# A nanobody against a GAF domain-containing protein

Our target is a GAF domain-containing protein from Actinomycetota.

Here is the target sequence: MRACGLEALERILSDDGEPDDVLRSAVGALAEEPALVWAGVAFLEENELELGPQAGEPDEARRRRFPIVYNGSPVGELWVDGDSDSDFLAHVADLLSTHVLIGWDTRGERWDP

And here is the starting nanobody: ELQLVESGGGLVQAGGSLTVSCAASGDISDLYSMGWSRQAPGKERELVAEILMGGFTLYADTVKGRFTISRDNAKNTLYLQMNSLKPEDTAMYYCAAMLNYSGDGGGDHWGQGTQVTVSG

Modelled complex:
């Protein structure tokens, strides 16, 4: 049974939920792709890529990077371990861009009552 | 087709400085990244420094504070200034570029490399 597809990911990414929860759902769905064993999103912060949400069993030797760019600015990268279709993964990385940006913008801000 | 040609390698004494250059055959201003990797004999290739679109720079811990990556978009050239060189920096240095989309992992385009040898 296919647990992940472009349509399913588009539904997850159009959700108005918290950015971190949406990103966790997206990497979870990617890790269930038959050709993938792991997926993660790295945030670009202060000249470092910091791994955030992730799912699956990492196999770093098979790791591939896909840029996540918003309005011409890098905001992070989609990392996957496995051999899934590159055009599909690049499209997923593009769909993630607003969620990565929003998650990054609020990460350091804690609302005080 | 983007082509990358490294130059500037050579023999240098420990504690010395060297700049390596990478000339690109086309416009580099729209690439996702350009960077330098190195491979010493018997070792795996390792990322040394990378400059991303937007000007963000990333360095391996082993070179932070000693190496500086920069690029000149008008000349389509990437540079690596290496200071306080150590014998452990001896390696073949490769220029690499990544498009906004990387189908086969980091560094879609690679140069031929330039040898840096640090003695003493």
């Amino acid at each position: 049974m296919r647990a992940c597809g472009l349509e399913a990911l588009e539904r997850i990414l159009s959700d108005d939920g918290e950015p971190d929860d949406v990103l966790r759902s997206a990497v979870g769905a990617l890790a269930e792709e038959p050709a993938l064993v792991w997926a993660g999103v790295a945030f670009l912060e202060e000249n470092e890529l910091e791994l955030g949400p992730q799912a699956g069993e990492p196999d770093e030797a098979r790791r591939r990077r896909f840029p996540i760019v918003y309005n011409g600015s890098p905001v992070g990268e989609l990392w996957v371990d496995g051999d899934s279709d590159s055009d599909f993964l690049a499209h997923v990385a593009d769909l993630l861009s607003t969620h990565v940006l929003i998650g990054w913008d609020t990460r350091g801000e804690r609302w005080d009552p | 087709e983007l082509q990358l040609v490294e130059s500037g390698g050579g023999l240098v004494q420990a504690g010395g400085s060297l700049t390596v250059s990478c000339a690109a055959s086309g416009d580099i201003s729209d690439l996702y990244s350009m960077g330098w990797s190195r491979q010493a004999p018997g070792k795996e290739r390792e990322l040394v420094a990378e400059i991303l679109m937007g000007g963000f720079t990333l360095y391996a811990d082993t070179v932070k504070g000693r190496f500086t990556i920069s690029r000149d978009n008008a000349k389509n050239t990437l540079y690596l200034q290496m200071n306080s060189l150590k014998p452990e920096d001896t390696a073949m240095y490769y220029c690499a570029a990544m498009l906004n989309y990387s189908g086969d992992g980091g560094g879609d385009h690679w140069g031929q490399g330039t040898q840096v040898t640090v003695s003493g």

Every structure and every effect we discuss comes from computational prediction, not from measurement.

## Binder Tyr32 and the CDR3 loop

We begin with Y32I, and predicted binding is far weaker. In the parent sequence, our best design at any given point, Tyr32 of CDR1 rests against the target's Pro67 and Glu77 and hydrogen bonds to that glutamate. Isoleucine is hydrophobic but has neither a ring nor a hydroxyl, and with it the nanobody cannot be placed reliably on the target.

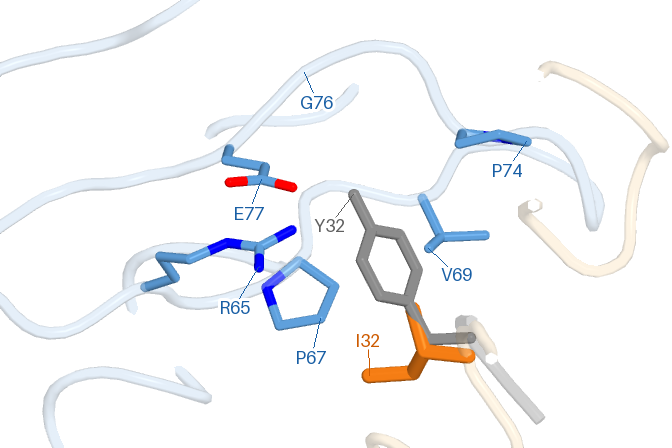
Y32I laid onto the parent pose near target Pro67 and Glu77, with the old side chain gray, the new one orange and target residues blue. Here and below, any dashes link polar atoms that lie close in one sampled model; a bond that most other predictions lack is treated as absent in the text.

Next comes G103P, in CDR3, which is predicted to weaken binding greatly. The backbone of binder Gly103 hydrogen bonds to target Ser86, while the proline design has no dependable binding mode. Glycine is the most flexible residue and proline the most constrained, so the loop may be unable to take the shape it needs.

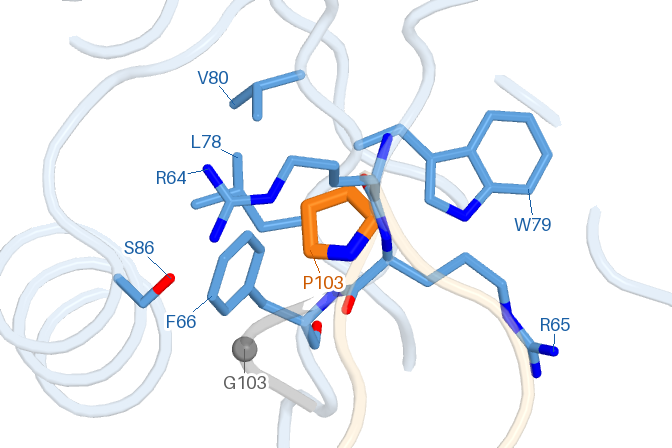
G103P laid onto the parent pose, near target Arg64, Phe66 and Ser86.

With Y101L/G103E/D104W, computed binding goes down sharply. Of these CDR3 residues, Tyr101 has no stable contact, Gly103 bonds to target Ser86, and Asp104 only grazes target Arg64. The new complex is too uncertain to read. Added bulk could crowd the loop, but we cannot separate the three edits.

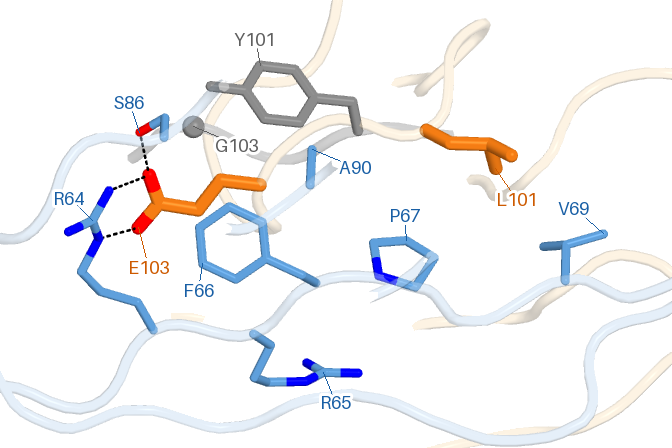
G103E and Y101L, with target Phe66, Pro67, Ser86 and Ala90.

For Y32I/Y101E/S102G, predicted affinity is much lower. No clear placement emerges. The binder's Tyr101 has no lasting contact to lose, and its Ser102 just brushes target Arg65 and Phe66. Since Y32I alone causes a large loss, all we learn is that the two loop edits do not rescue it.

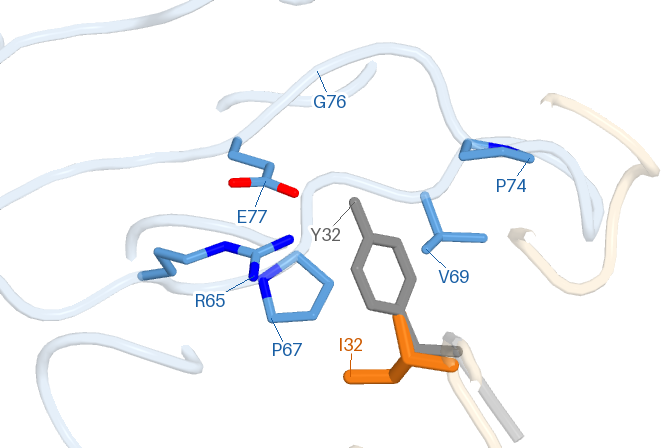
Y32I overlaid on the parent pose, with target Pro67, Pro74 and Glu77.

Now take Y32A/G105D: predicted affinity falls steeply. Alanine leaves only a methyl group where the binder's ring meets target Pro67 and Glu77. Aspartate might seem a good match for target Arg64 and Arg65, which binder Gly105 lightly touches, but the design finds no convincing fit and we see no sign of compensation.

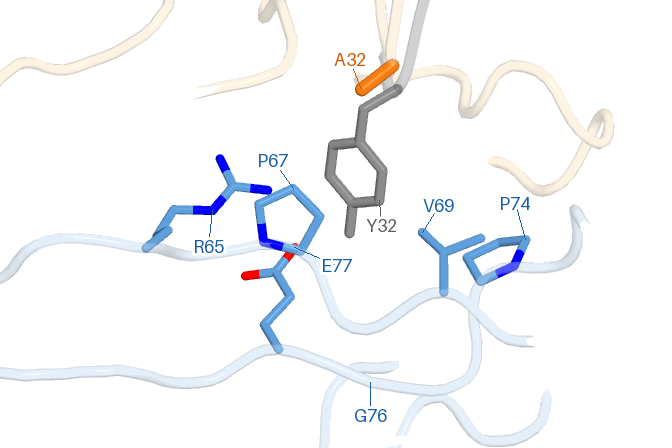
Y32A placed on the parent pose, beside target Pro67 and Glu77.

The combination Y32K/S102W/G103Q is predicted to weaken binding severely. Lysine could in principle pair with target Glu77, but it gives up the flat surface that lies against target Pro67. Two small CDR3 residues also become much larger. Without a trustworthy structure, any of the three edits could be responsible.

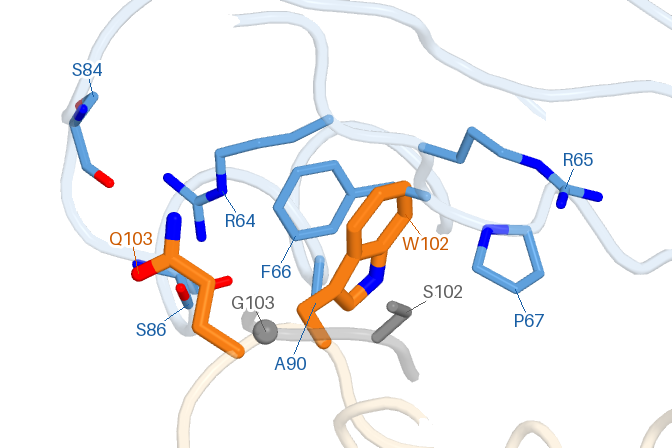
S102W and G103Q on the parent pose, near target Arg65, Phe66 and Ser86.

With Y32L alone, predicted binding is much weaker. The binder's position is unresolved, as with isoleucine, so moving the side chain's branch point does not help. The likely lesson is that target Pro67 and Glu77 need more than a greasy neighbor: an aromatic ring, a hydrogen bond, or both. Our parent sequence is still the starting nanobody.

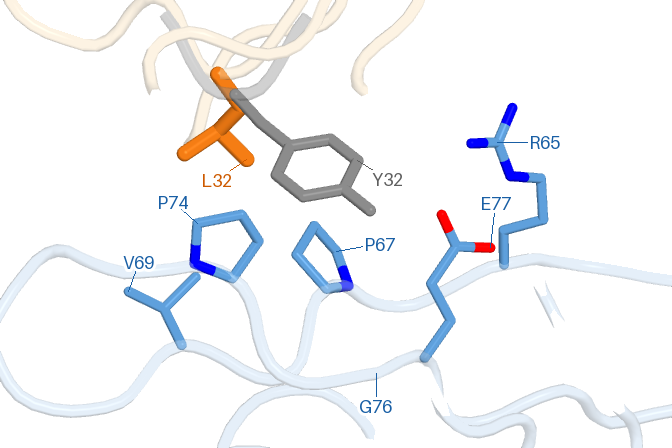
Y32L superimposed on the parent pose, with target Pro67 and Glu77.

## CDR2 and its partner loops

We turn to CDR2 with F56V, and predicted affinity rises. Binder Phe56 lies against target Leu44 and Pro74. The smaller valine keeps the first contact and trades the second for target Asn47, and the whole nanobody shifts. In the new arrangement, binder Tyr101 sits against target Phe66, Pro67 and Ala90. Plausibly, a compact side chain lets the other loops settle more comfortably. We carry F56V forward in the parent sequence.

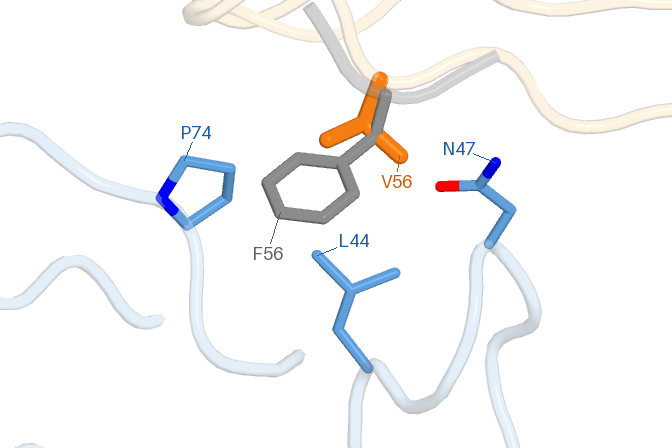
F56V, with target Leu44, Asn47 and Pro74.

Adding T57D/L99N/Y101L leaves predicted binding about the same. Binder position 57 skims target Asn47 as either threonine or aspartate. In CDR3, Asn99 loses a faint contact with target Pro67, and Leu101 gives up the tyrosine's packing altogether. So that packing may be worth less than it appears, or the other edits may offset its loss. The parent sequence stays as it is.

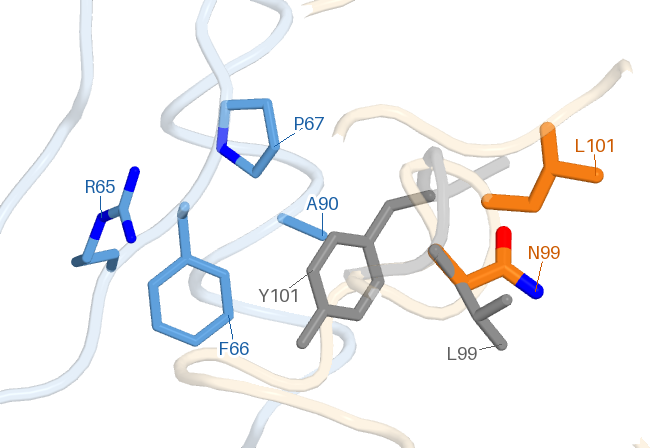
Y101L and L99N, near target Phe66, Pro67 and Ala90.

With M53H, computed binding goes down a long way. Met53, in CDR2, lies on a nonpolar patch formed by target Val69 and Pro74, and the histidine design cannot be positioned with confidence. A flexible, nonpolar chain probably molds to this patch better than a rigid, more polar ring.

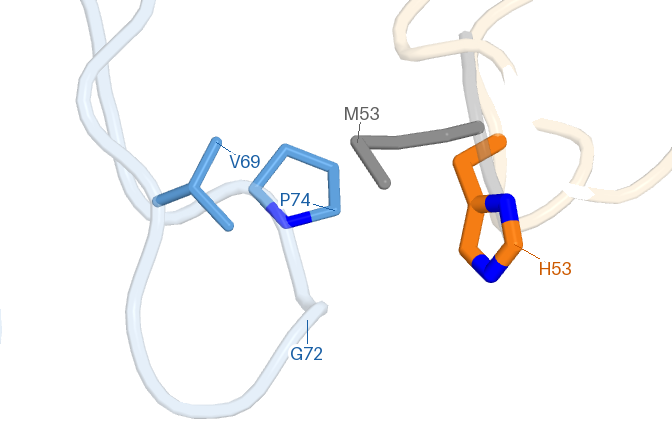
M53H, with target Val69, Gly72 and Pro74.

Predicted affinity is far lower for Y32V/M53D. This design alters two contact points at once and yields no reliable complex. Valine cannot make the tyrosine's hydrogen bond to target Glu77, and aspartate would bring a charge to target Val69 and Pro74. Either edit could be costly.

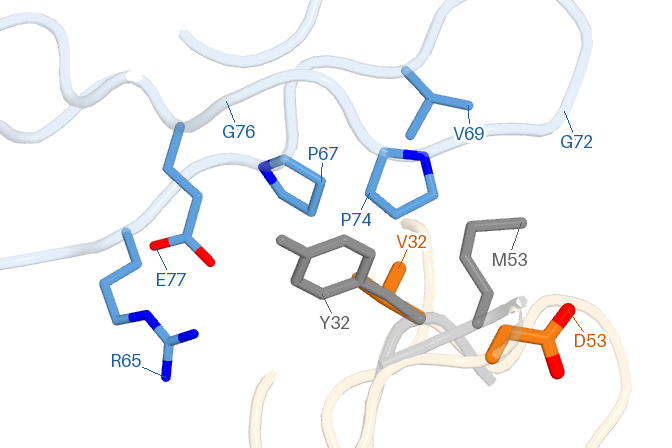
Y32V and M53D laid onto the parent pose, near target Pro67, Val69, Pro74 and Glu77.

For M53Y/Y101G, predicted binding is weaker, though the loss is less drastic. Binder Tyr53 only grazes target Gly72 and Pro74, without the methionine's close fit. Binder Gly101 retains just a trace of contact with target Ala90. Both sites lose packing, so we cannot assign the result to one.

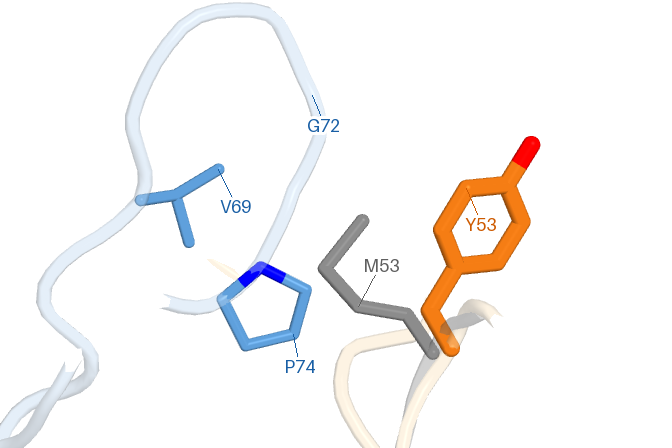
M53Y, beside target Val69, Gly72 and Pro74.

## CDR3 along target Pro67 and Ala90

The pair N100L/D104K is predicted to strengthen binding. Binder Asn100 hardly reaches target Val69, whereas leucine settles against target Pro67, bringing a nonpolar side chain to a nonpolar surface. Binder position 104 has no persistent contact before or after. The contacts point toward leucine, but reversing a charge could also matter against a target that is acidic overall. Both edits join the parent sequence.

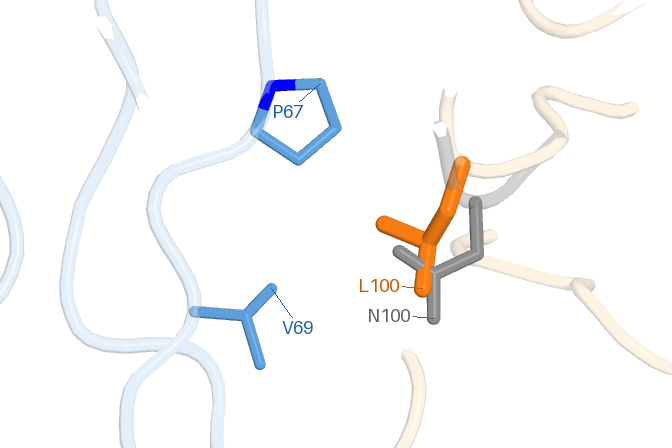
N100L, with target Pro67 and Val69.

With T57K/M98D, predicted affinity falls sharply. The binder's Thr57 is only marginally in touch with target Asn47, but its Met98 leans on target Arg65 and Pro67. You might expect aspartate to pair with that arginine, yet no credible binding mode appears. Losing methionine's long packing surface is a reasonable suspect, although the lysine may contribute.

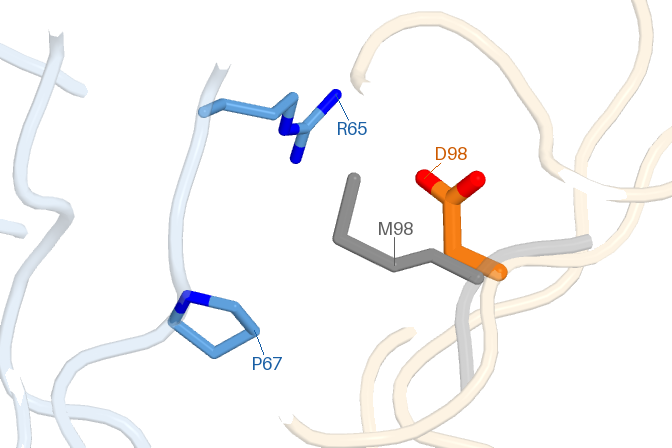
M98D, with target Arg65 and Pro67.

Now consider L99D/G103T/G107F: computed binding goes up. In the current parent sequence, none of these CDR3 positions holds a steady contact, including Gly103. Afterward, binder Thr103 rests on Ala90 in a target helix, Asp99 brushes target Pro67, and Phe107 has no regular partner.

Other contacts rearrange too. Binder Tyr32 and Leu100 both gain target Pro74, with the leucine leaving target Pro67. Binder Val56 takes over target Glu48 from binder Leu58, and binder Met98 lets go of target Arg65. The gain could come from threonine's modest packing surface or from this wider adjustment. We keep all three edits.

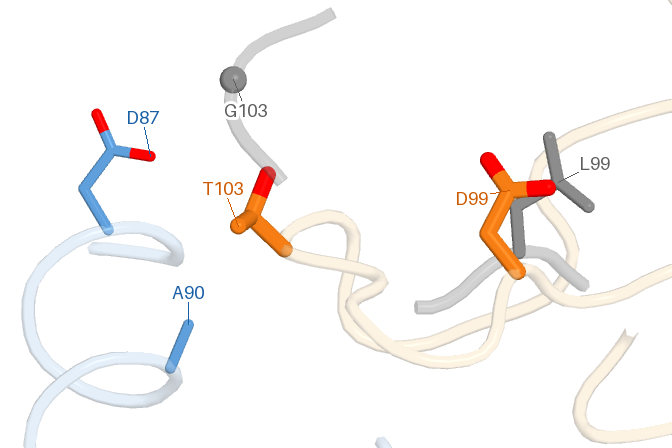
G103T and L99D near target Asp87 and Ala90, with the old binder laid onto the new pose.

## Around target Arg65 and the neighboring helix

For E50W/K104Q, predicted binding is far weaker. Glu50, in CDR2, forms a salt bridge with target Arg65, while binder Lys104 merely skirts target Arg64, Phe66 and Ser86. Tryptophan removes the negative charge and adds a large ring, and the placement becomes uncertain. The lost salt bridge is the likelier cause, though this design does not isolate it.

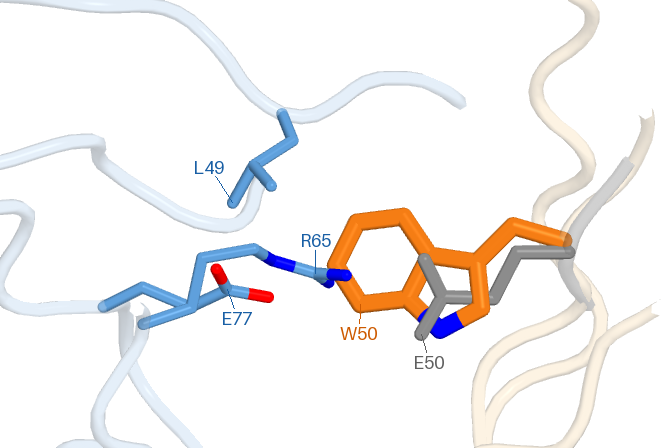
E50W laid onto the parent pose, with target Leu49, Arg65 and Glu77.

With L100W/S102D/G105V, predicted affinity is much lower. The nanobody shifts, and binder Trp100 covers target Pro67 and Val69, where leucine covers Val69 and Pro74. Binder Asp102 replaces serine's glancing contacts with packing on target Arg64 and backbone hydrogen bonds to target Arg64 and Arg65. Binder Val105 meets target Arg62, giving up glycine's backbone-to-backbone bond with target Arg65.

Elsewhere, binder Tyr32 loses target Pro74 and binder Met98 loses target Pro67, while binder Val56 and Leu58 return to earlier partners. New contacts, it seems, need not make up for the arrangement they displace.

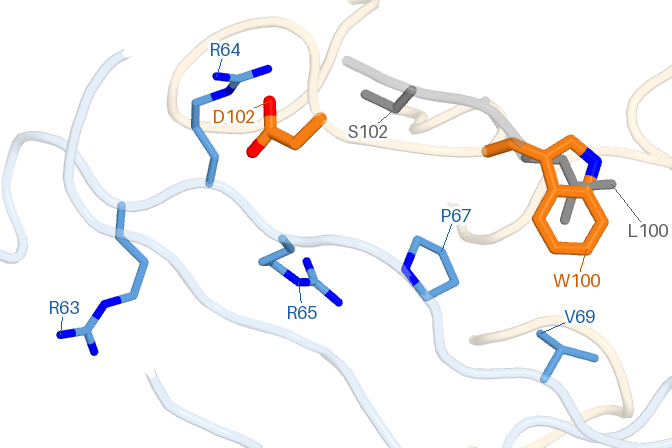
L100W and S102D near target Arg64, Arg65, Pro67 and Val69, with the old binder laid onto the new pose.

The pair G105R/G106A is predicted to weaken binding greatly. Binder Arg105 hydrogen bonds to the backbone of target Ala61, but the backbone pairing with target Arg65 is gone, as is the light touch from binder position 106. The binder's Tyr32 and Leu100 lose target Pro74 and Val69, respectively, and the CDR2 contacts rearrange. These glycines may let the loop lie close along the target strand in a way that larger residues cannot.

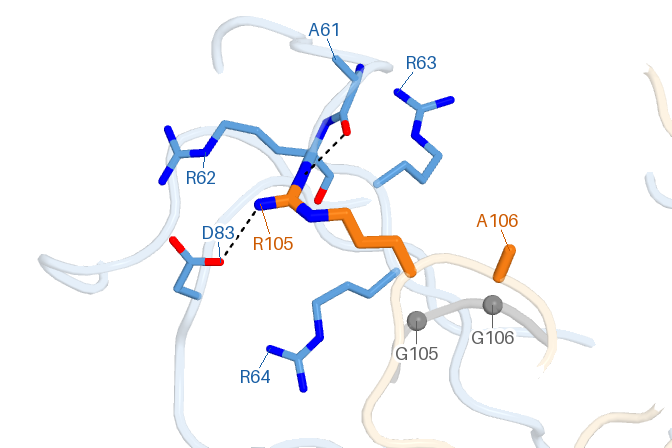
G105R and G106A near target Ala61, Arg62 and Arg64, with the old binder laid onto the new pose.

With L100F/T103L, computed binding goes down. Binder Phe100 keeps target Val69 but loses Pro74. Binder Leu103 leaves target Ala90 for Ser86, where it packs and makes a backbone hydrogen bond. Framework Lys64 of the binder gains a salt bridge to target Glu48, but binder Tyr32 loses target Pro74 and binder Tyr101 loses target Val69. One or both larger side chains apparently loosen the fit over that nonpolar patch.

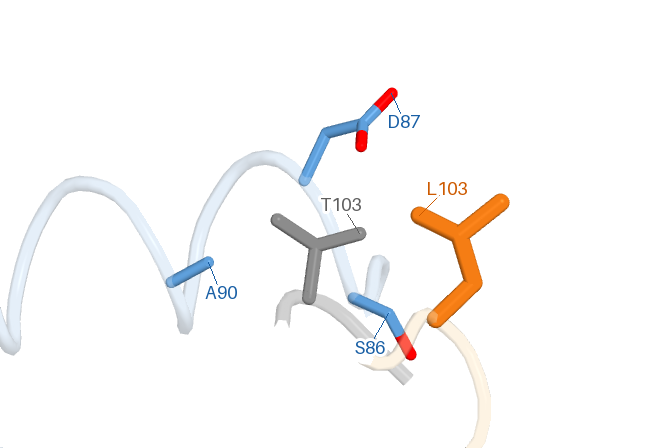
T103L, with target Ser86, Asp87 and Ala90.

## The whole interface

The best design overall carries F56V/L99D/N100L/G103T/D104K/G107F. Its predicted binding is far stronger than that of the starting nanobody, and its interface is modelled with confidence.

Here is its sequence: ELQLVESGGGLVQAGGSLTVSCAASGDISDLYSMGWSRQAPGKERELVAEILMGGVTLYADTVKGRFTISRDNAKNTLYLQMNSLKPEDTAMYYCAAMDLYSTKGGFDHWGQGTQVTVSG

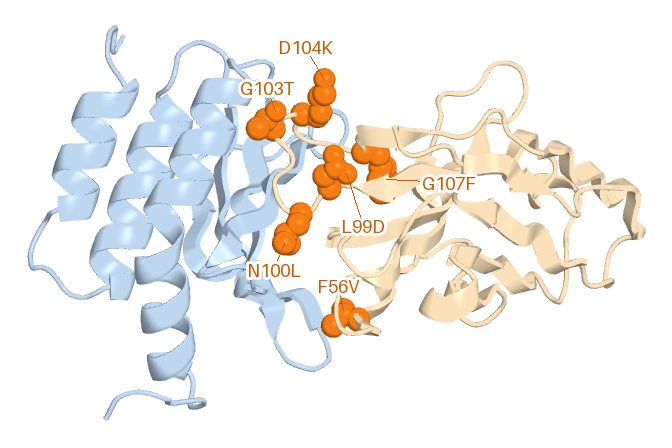
The whole final complex, with the target pale blue, the binder pale orange and side chains that differ from the start as orange spheres.

So what does this target want from a binder? The predictions favor close coverage of its Pro67, Val69 and Pro74. Single edits give the clearest evidence: tyrosine at binder position 32, which also hydrogen bonds to target Glu77, and flexible, nonpolar methionine at 53. At binder position 56, compact valine is favored over phenylalanine and ends up against target Asn47 and Glu48.

The remaining preferences come from combined edits and are less certain. On the binder, the predictions favor methionine at 98 and leucine at 100 for the same nonpolar patch, and threonine at 103 against target Ala90. They also favor holding target Arg65 in two ways, through a salt bridge from binder Glu50 and a backbone hydrogen bond from binder Gly105. Binder Tyr101 contacts target Val69, though it appears replaceable in an earlier design.

What the predictions disfavor on the binder is an aliphatic residue at 32, histidine at 53 and proline at 103. More tentatively, they argue against aspartate at 53 or 98, large aromatic rings at 50 or 100, and any side chain at 105.